# Editing a nanobody against a GYD family protein

Target, a GYD family protein: MPHYISLIRYTQQGAANIKESPKRLDAAKKAAKAAKGKVHSWFLTMGKYDAVIISEFPDDETAARFLLSTGAAGNVSTQTLKAFTEDEFRKIAGSL

Starting nanobody binder, numbered sequentially along its chain: EVQLVESGGGLVQAGGSLRLSCAASGFTLSKLITYWYRQAPGKEREWVAAIGTNNERMYADSVKGRFTISRDNSKNTVYLQMNSLKPEDTAVYYCNVGRGFFSPKLVDYWGQGTQVTVSS

Here is the predicted structure of the unmutated complex.
């Protein structure tokens, strides 16, 4: 399955409601599983971004519908990258 | 009450450009995620692009670098700028809006579509 890396910043609203963030993350993990995807990892970060999510979804459409939804309530802003694992990269580089 | 209307389709030569519009009435697009889809005859509907409520944009690999999605809140309209068009871009283009997977209110509205035909 394709991988995605989402770079997250809390909005002013999201920072004000930070106590609810763990519950929102738990709900997101459950919803990702229902969409045949998976949240692999979540990291709180220090610096330009506040968190990073690594996820898998069956296709780019499912990923777009899910990942853009994480920002729809106004608690976070996101930037999402389509990503390849090291093994996938080695296959891509080897087939060139 | 609630409508999405696509426009801007037409016949264009390969290499040309078109700008599609998705205009909403009865609700505000800036609070929703807008998606563009296309469907060619005999094929399954294919996702093309999306714009989130925070203006994050995502594109299908087949259109990345050629298509740009944008939103004009003053006109309550989302656009799809299509450049470097190819015959394989020929399809009926639809817009779709929703609040996303996590919304307590189910919102799923579709337009009627606009035909894009790219001649070789």
């Amino acid at each position: 399955m394709p991988h995605y890396i989402s770079l997250i910043r809390y909005t002013q609203q999201g920072a004000a409601n930070i106590k609810e963030s763990p519950k929102r993350l738990d709900a997101a993990k459950k919803a990702a599983k229902a969409a045949k995807g998976k949240v692999h990892s979540w990291f709180l970060t220090m610096g330009k971004y506040d968190a990073v999510i690594i996820s898998e979804f069956p296709d780019d459409e499912t990923a777009a519908r899910f990942l853009l939804s994480t920002g729809a309530a106004g608690n976070v802003s996101t930037q999402t990258l389509k990503a390849f694992t090291e093994d996938e990269f080695r296959k891509i580089a080897g087939s060139l | 009450e609630v409508q999405l209307v696509e426009s801007g389709g037409g016949l264009v030569q390969a290499g040309g450009s078109l700008r599609l519009s998705c205009a909403a009435s009865g609700f505000t697009l800036s609070k929703l995620i807008t998606y563009w889809y296309r469907q060619a005859p005999g094929k399954e509907r294919e996702w093309v692009a999306a714009i989130g409520t925070n203006n994050e944009r995502m594109y299908a690999d087949s259109v990345k670098g050629r298509f740009t999605i944008s939103r004009d809140n003053s006109k309550n309209t989302v656009y799809l700028q299509m450049n470097s068009l190819k015959p394989e871009d020929t399809a009926v283009y639809y817009c779709n809006v929703g609040r996303g997977f996590f919304s307590p209110k189910l919102v799923d509205y579709w337009g009627q579509g606009t035909q894009v035909t790219v001649s070789s």

All structures and binding effects here are model predictions, so experiments might show something different.

## Step 1

Should I expect valine in place of the binder's Thr53, with glutamine in place of Arg57, to boost binding?

Result: Yes, a boost is predicted, and this becomes the reference, the design that later edits build on and are compared with. In CDR2, Val53 keeps threonine's contact with target Ala72 but loses its hydrogen bond to the Gly71 backbone, which binder Asn54 picks up. Position 57 has no lasting target contact before or after. Neither edit can be credited alone.

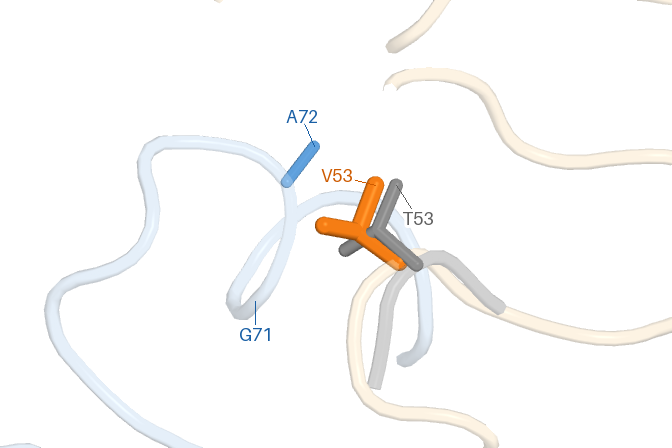
Valine in place of Thr53 near target Gly71 and Ala72, with the old side chain gray, the new one orange and target residues blue. Here and below, any dashes link polar atoms that lie close in one sampled model; a bond that most other predictions lack is treated as absent in the text.

## Step 2

How does aspartate in place of the binder's Glu56 look for binding?

Result: Unremarkable, with predicted binding about unchanged, so the reference stays. Glutamate in this CDR2 position rests against target Leu68 and Thr78. The shorter aspartate touches Ser77 and Thr78 and hydrogen-bonds to Thr78, apparently an even trade.

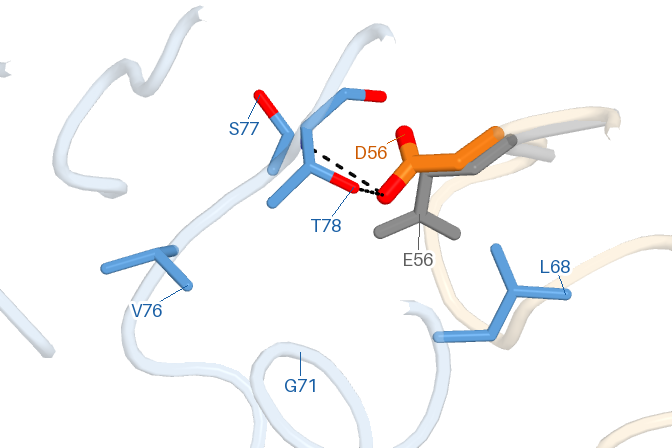
Aspartate in place of Glu56, with target Leu68, Ser77 and Thr78.

## Step 3

Isoleucine in place of the binder's Phe101: gain, loss, or wash?

Result: A predicted gain, and the edit is carried forward. The CDR3 phenylalanine touches target Ala35, Arg65 and Phe66. Isoleucine keeps only Phe66 and the backbone hydrogen bond to Ser69. A smaller hydrophobic side chain may fit more comfortably, though the contacts alone do not explain the gain.

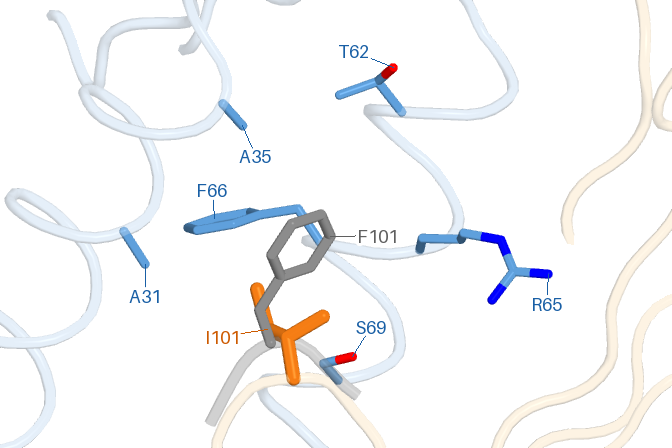
Isoleucine in place of Phe101, with target Ala35, Arg65, Phe66 and Ser69.

## Step 4

With threonine in place of its Val53 and asparagine in place of Leu106, would the binder hold on more firmly?

Result: No, about as firmly as before in the model, and the reference stands. Thr53 still touches target Ala72 and regains the bond to Gly71, while CDR3 position 106 has no stable contact either way. This suggests that valine alone may not account for step 1.

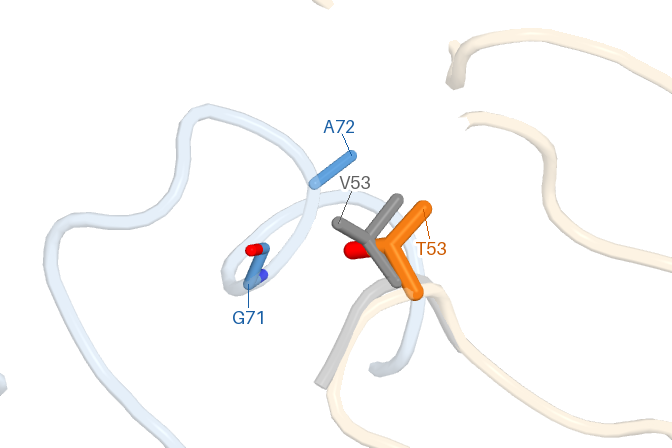
Threonine in place of Val53, with target Gly71 and Ala72.

## Step 5

Is it worth putting threonine in place of the binder's Val53 and proline in place of Ile101?

Result: Probably not; binding is predicted to fall sharply, and both edits are dropped. The model cannot place this binder reliably. Threonine is tolerated in step 4, so suspicion falls on proline, which restricts the backbone and lacks an amide hydrogen. Either property could disrupt the backbone bond that Ile101 makes to target Ser69.

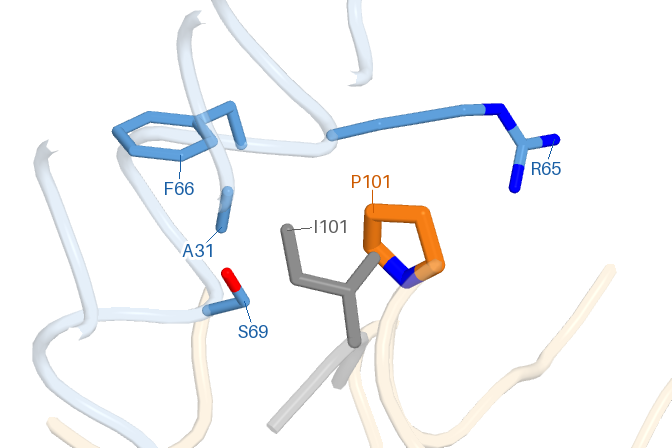
Proline in place of Ile101, with target Phe66 and Ser69.

## Step 6

Is the binder improved by tryptophan in place of its Tyr35 and serine in place of Glu56?

Result: It appears not; predicted binding worsens, and the reference stays. In CDR1, Trp35 keeps tyrosine's contact with target Arg65 and adds Ala64, while Ser56 hydrogen-bonds to Thr78. However, binder Asn96 loses its bond to target Arg65, and binder Ile33 leaves target Ser69. The larger ring may unsettle its neighbours, but the edits are not tested separately.

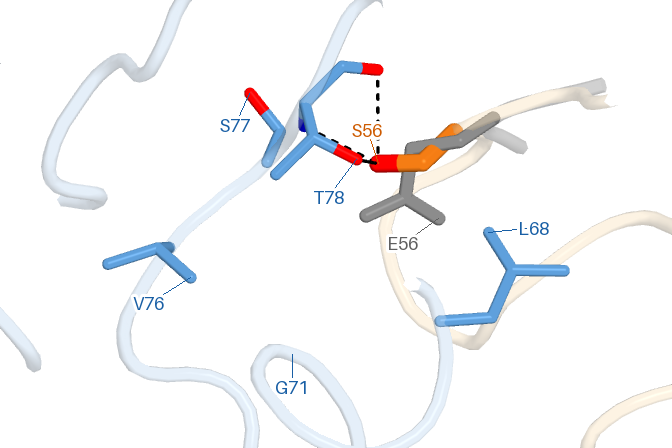
Serine in place of Glu56, with target Ser77 and Thr78.

## Step 7

Should I expect a boost from aspartate in place of both Asn54 and Glu56 on the binder, plus lysine in place of Leu106?

Result: Yes, a large boost is predicted, and all three edits enter the reference. Position 54 trades hydrogen bonds with the backbone of target Gly71 and Val76 for one with that of Thr78. Glu56 in the preceding reference touches target Ser77 and Thr78, whereas Asp56 lies against Leu68, Thr78, Gln79 and Thr80 and hydrogen-bonds to both threonines. Binder Met58 also gains target Tyr4 and Ala63, while Lys106 makes no lasting contact.

Short carboxylates plausibly suit the hydroxyls and backbone amides of this target strand. Yet Asp56 alone changes little in step 2, so any benefit seems to depend on the accompanying edits.

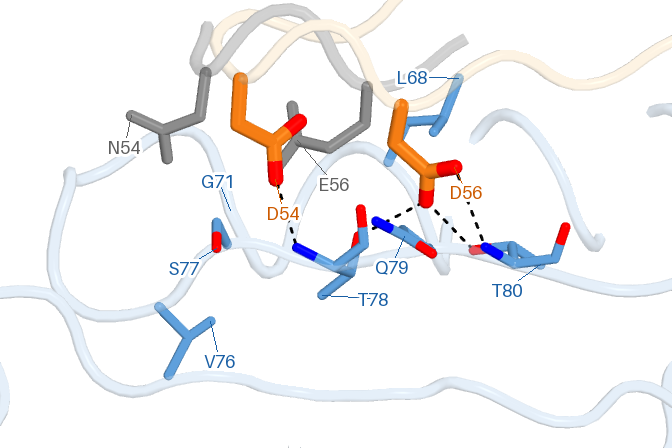
Aspartate in place of both Asn54 and Glu56, with target Leu68, Gly71 and Val76 through Thr80.

## Step 8

How does tyrosine in place of the binder's Asp54 look for binding?

Result: Poor; predicted binding deteriorates, and Asp54 stays. Tyrosine reaches target Thr11 and Gly74 but gives up the bond to the Thr78 backbone, and binder Asp56 loses its bonds to target Thr80. The new contacts apparently cannot make up for those lost along the strand.

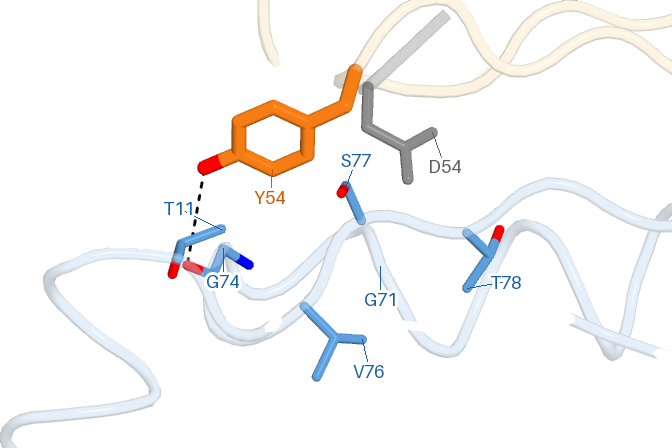
Tyrosine in place of Asp54, with target Thr11, Gly74, Ser77 and Thr78.

## Step 9

Arginine in place of the binder's Tyr35: gain, loss, or wash?

Result: A large predicted loss, so Tyr35 stays. No dependable complex emerges. Tyrosine lies against target Arg65, and another positive charge there could be repelled, although losing the ring may matter in itself.

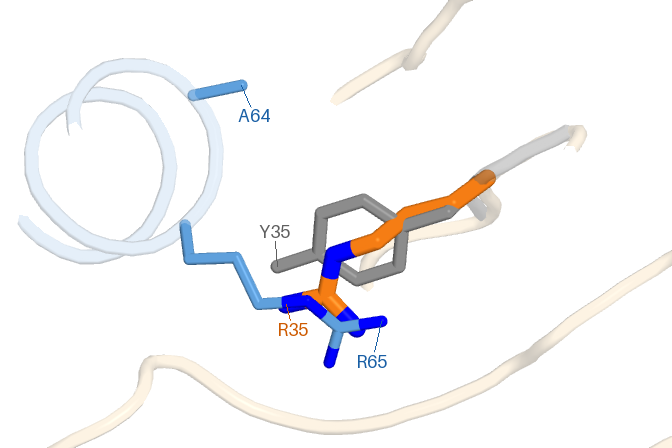
Arginine in place of Tyr35, overlaid on the reference pose with target Ala64 and Arg65.

## Step 10

With serine in place of its Asp54, would the binder hold on more firmly?

Result: No, less firmly in the model, and the edit is discarded. Serine still touches target Ser77 but bonds to the backbone of Val76 instead of Thr78. As in step 8, binder Asp56 loses its bonds to target Thr80, suggesting that Asp54 helps position it.

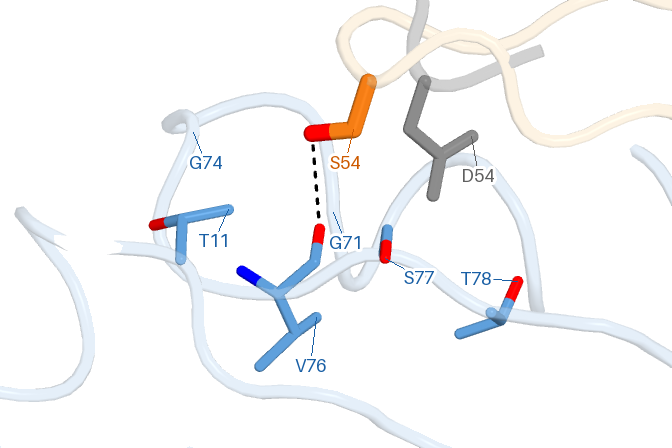
Serine in place of Asp54, with target Val76, Ser77 and Thr78.

## Step 11

Is valine in place of the binder's Ile33 worth it?

Result: Probably not; binding is predicted to fall, so Ile33 remains. This CDR1 isoleucine touches Leu68 and Ser69 on a target helix. Valine, one carbon smaller, reaches only Leu68, so the extra length seems useful.

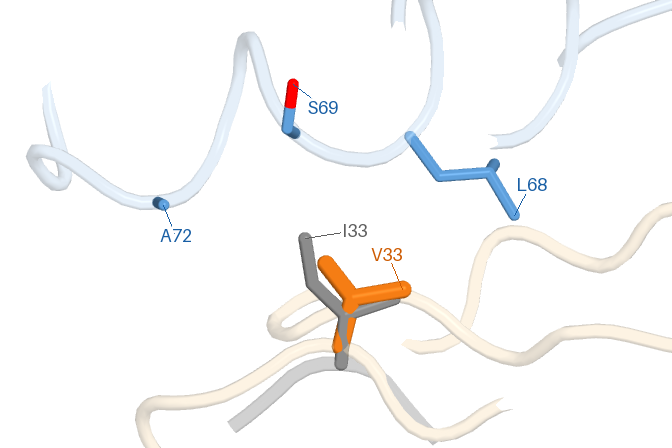
Valine in place of Ile33, with target Leu68 and Ser69.

## Step 12

Is the binder improved by isoleucine in place of its Gly52?

Result: It appears not; predicted binding worsens greatly, and Gly52 stays. This CDR2 glycine only grazes target Leu68, yet the variant has no convincing bound arrangement. There may be no room for a bulky side chain, or the loop may need glycine's flexibility.

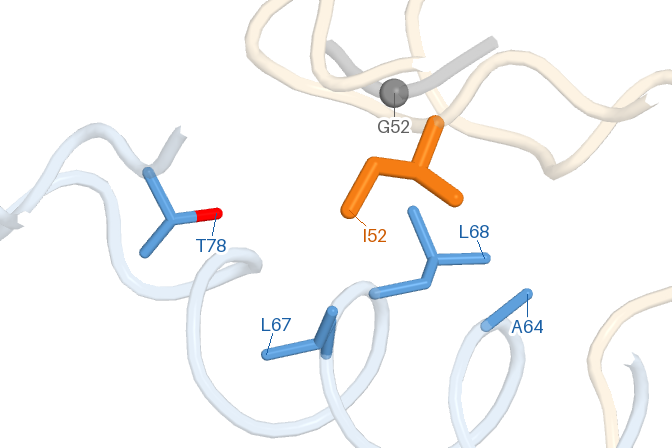
Isoleucine in place of Gly52, with target Leu67, Leu68 and Thr78.

## Step 13

Should I expect leucine in place of the binder's Val53, with tyrosine in place of Phe102, to boost binding?

Result: No, expect a decline; neither edit is kept. Leu53 touches target Ala72 just as valine does. In CDR3, Tyr102 keeps target Ala28 and Ser69 but loses Ala31, Phe66 and Thr70. Its hydroxyl may suit this largely nonpolar patch poorly, though leucine could share the blame.

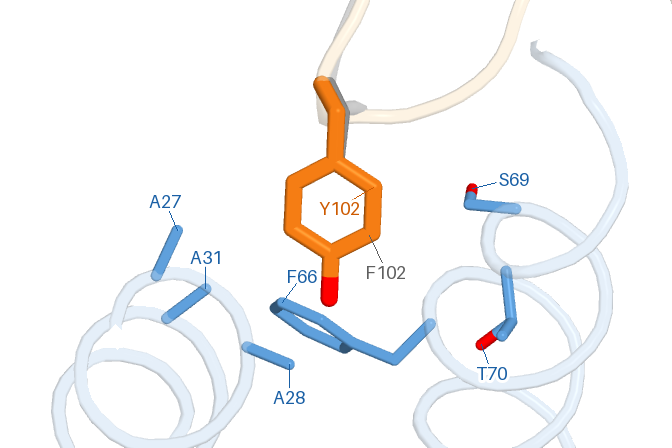
Tyrosine in place of Phe102, with target Ala28, Ala31, Phe66, Ser69 and Thr70.

## Step 14

Serine in place of the binder's Tyr35, proline in place of Ala50 and leucine in place of Gly52: gain, loss, or wash?

Result: A heavy predicted loss, leaving the reference unchanged. The binder finds no reliable placement. Serine removes the ring beside target Arg65, proline constrains a CDR2 position that brushes Ala64 and Leu68, and leucine adds bulk near Leu68. Any of these could be responsible.

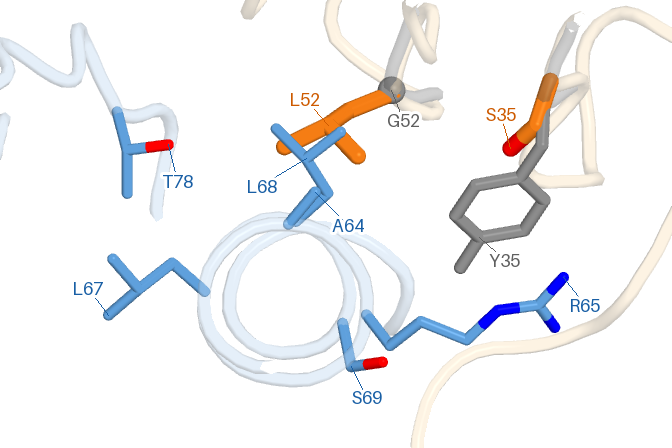
Serine in place of Tyr35 and leucine in place of Gly52, overlaid on the reference pose with target Ala64, Arg65 and Leu68.

## Step 15

With histidine in place of its Tyr35 and glutamate in place of both Asp56 and Met58, would the binder hold on more firmly?

Result: No, far less firmly by prediction, and none is kept. With no trustworthy complex, only the old contacts offer clues. Met58 in CDR2 nestles among target Tyr4, Ala63, Ala64, Leu67, Leu68 and Thr80, where burying a charge is probably costly. The other edits may disturb contacts with target Arg65 and the strand.

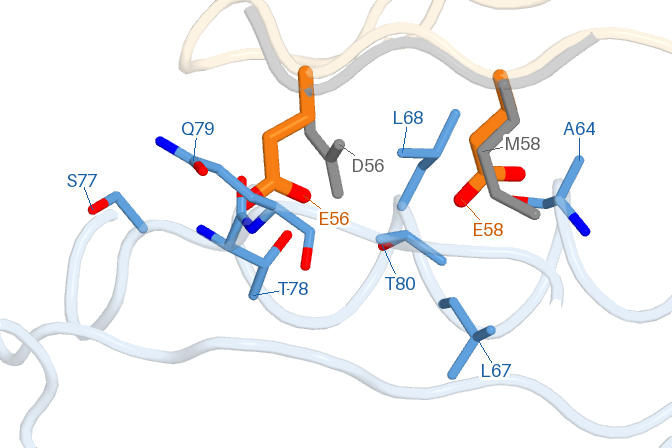
Glutamate in place of both Asp56 and Met58, overlaid on the reference pose with target Ala64, Leu68, Thr78 and Thr80.

## Step 16

Is threonine in place of the binder's Asp56 worth it?

Result: Probably not; a steep fall in binding is predicted, and Asp56 stays. Threonine touches target Leu68 and bonds to the Thr78 backbone but loses Gln79 and Thr80. Binder Met58 also loses target Tyr4 and Ala63. A hydroxyl apparently cannot reproduce the carboxylate's hydrogen bonding here.

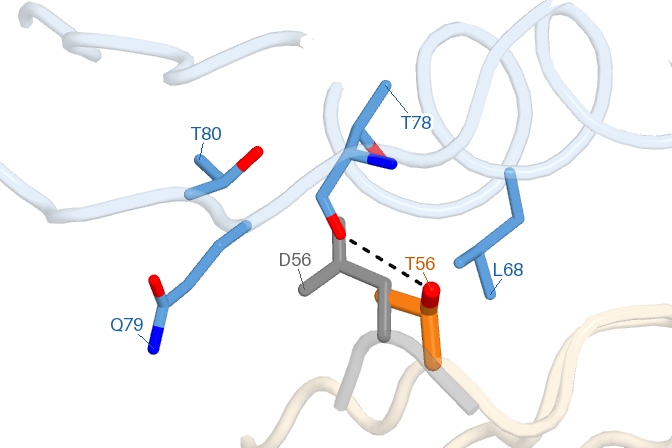
Threonine in place of Asp56, with target Leu68, Thr78, Gln79 and Thr80.

## Step 17

Is the binder improved by leucine in place of its Gly52?

Result: It appears not; computed binding is far worse, and glycine remains. As with isoleucine, the binder cannot be placed with confidence, which fits crowding near target Leu68 or a strained loop. This edit alone could account for step 14.

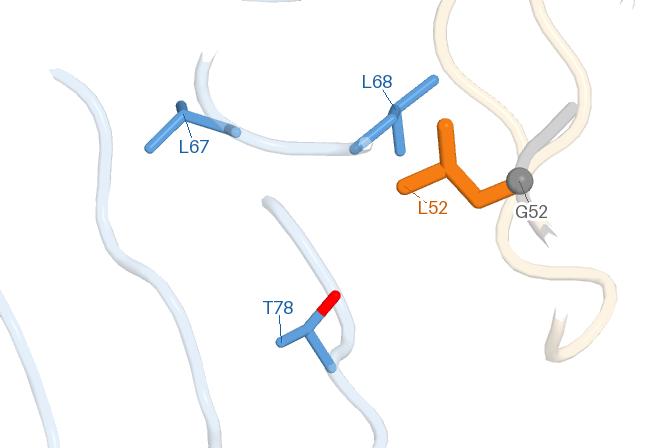
Leucine in place of Gly52, overlaid on the reference pose with target Leu67, Leu68 and Thr78.

## Step 18

Should I expect serine in place of the binder's Phe102 to boost binding?

Result: No, expect a decline; Phe102 is retained. Its ring lies among target Ala28, Ala31, Phe66, Ser69 and Thr70, whereas serine merely skims Ala31 and Ser69. Binder Ile101 also loses its backbone bond to target Ser69, suggesting that the ring helps anchor CDR3.

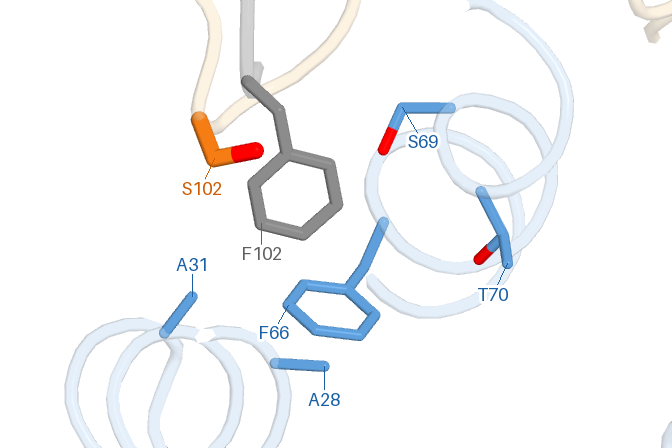
Serine in place of Phe102, with target Ala28, Ala31, Phe66, Ser69 and Thr70.

## What this target wants from a binder

The best design comes from step 7 and carries Val53, Asp54, Asp56, Gln57, Ile101 and Lys106. It is predicted to bind far better than the start, with a confidently modelled interface.

Final sequence: EVQLVESGGGLVQAGGSLRLSCAASGFTLSKLITYWYRQAPGKEREWVAAIGVDNDQMYADSVKGRFTISRDNSKNTVYLQMNSLKPEDTAVYYCNVGRGIFSPKKVDYWGQGTQVTVSS

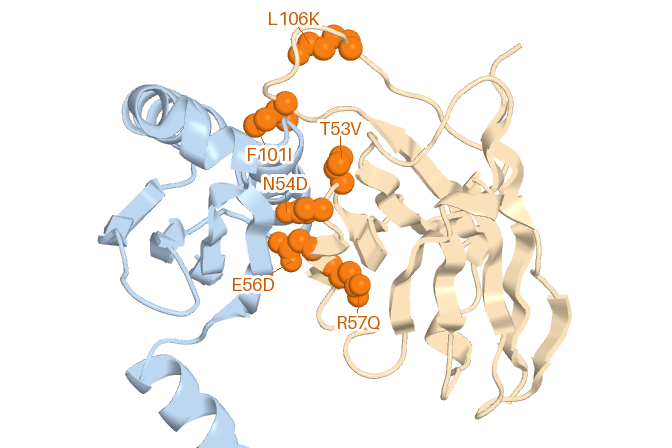
The whole final complex, with the target pale blue, the binder pale orange and side chains that differ from the start as orange spheres.

Along the target strand from Ser77 to Thr80, the predictions favor short hydrogen-bond acceptors, with binder Asp54 and Asp56 together. Against the helices they favor hydrophobic binder residues: isoleucine at 33 and 101, methionine at 58 and phenylalanine at 102. Binder Tyr35 lies against target Arg65, while position 53 appears to accept valine or threonine.

Other binder contacts persist but are untested. Tyr37 and Asn96 hydrogen-bond to target Arg65, Trp47 rests on the same helix, and Asp61 forms a salt bridge with target Lys82.

The predictions disfavor bulk at binder position 52, arginine at 35, a shorter side chain at 33, serine at 102, tyrosine or serine at 54, and threonine at 56. Proline at 101, a charge at 58 and tyrosine at 102 also look risky, though each appears only alongside other edits.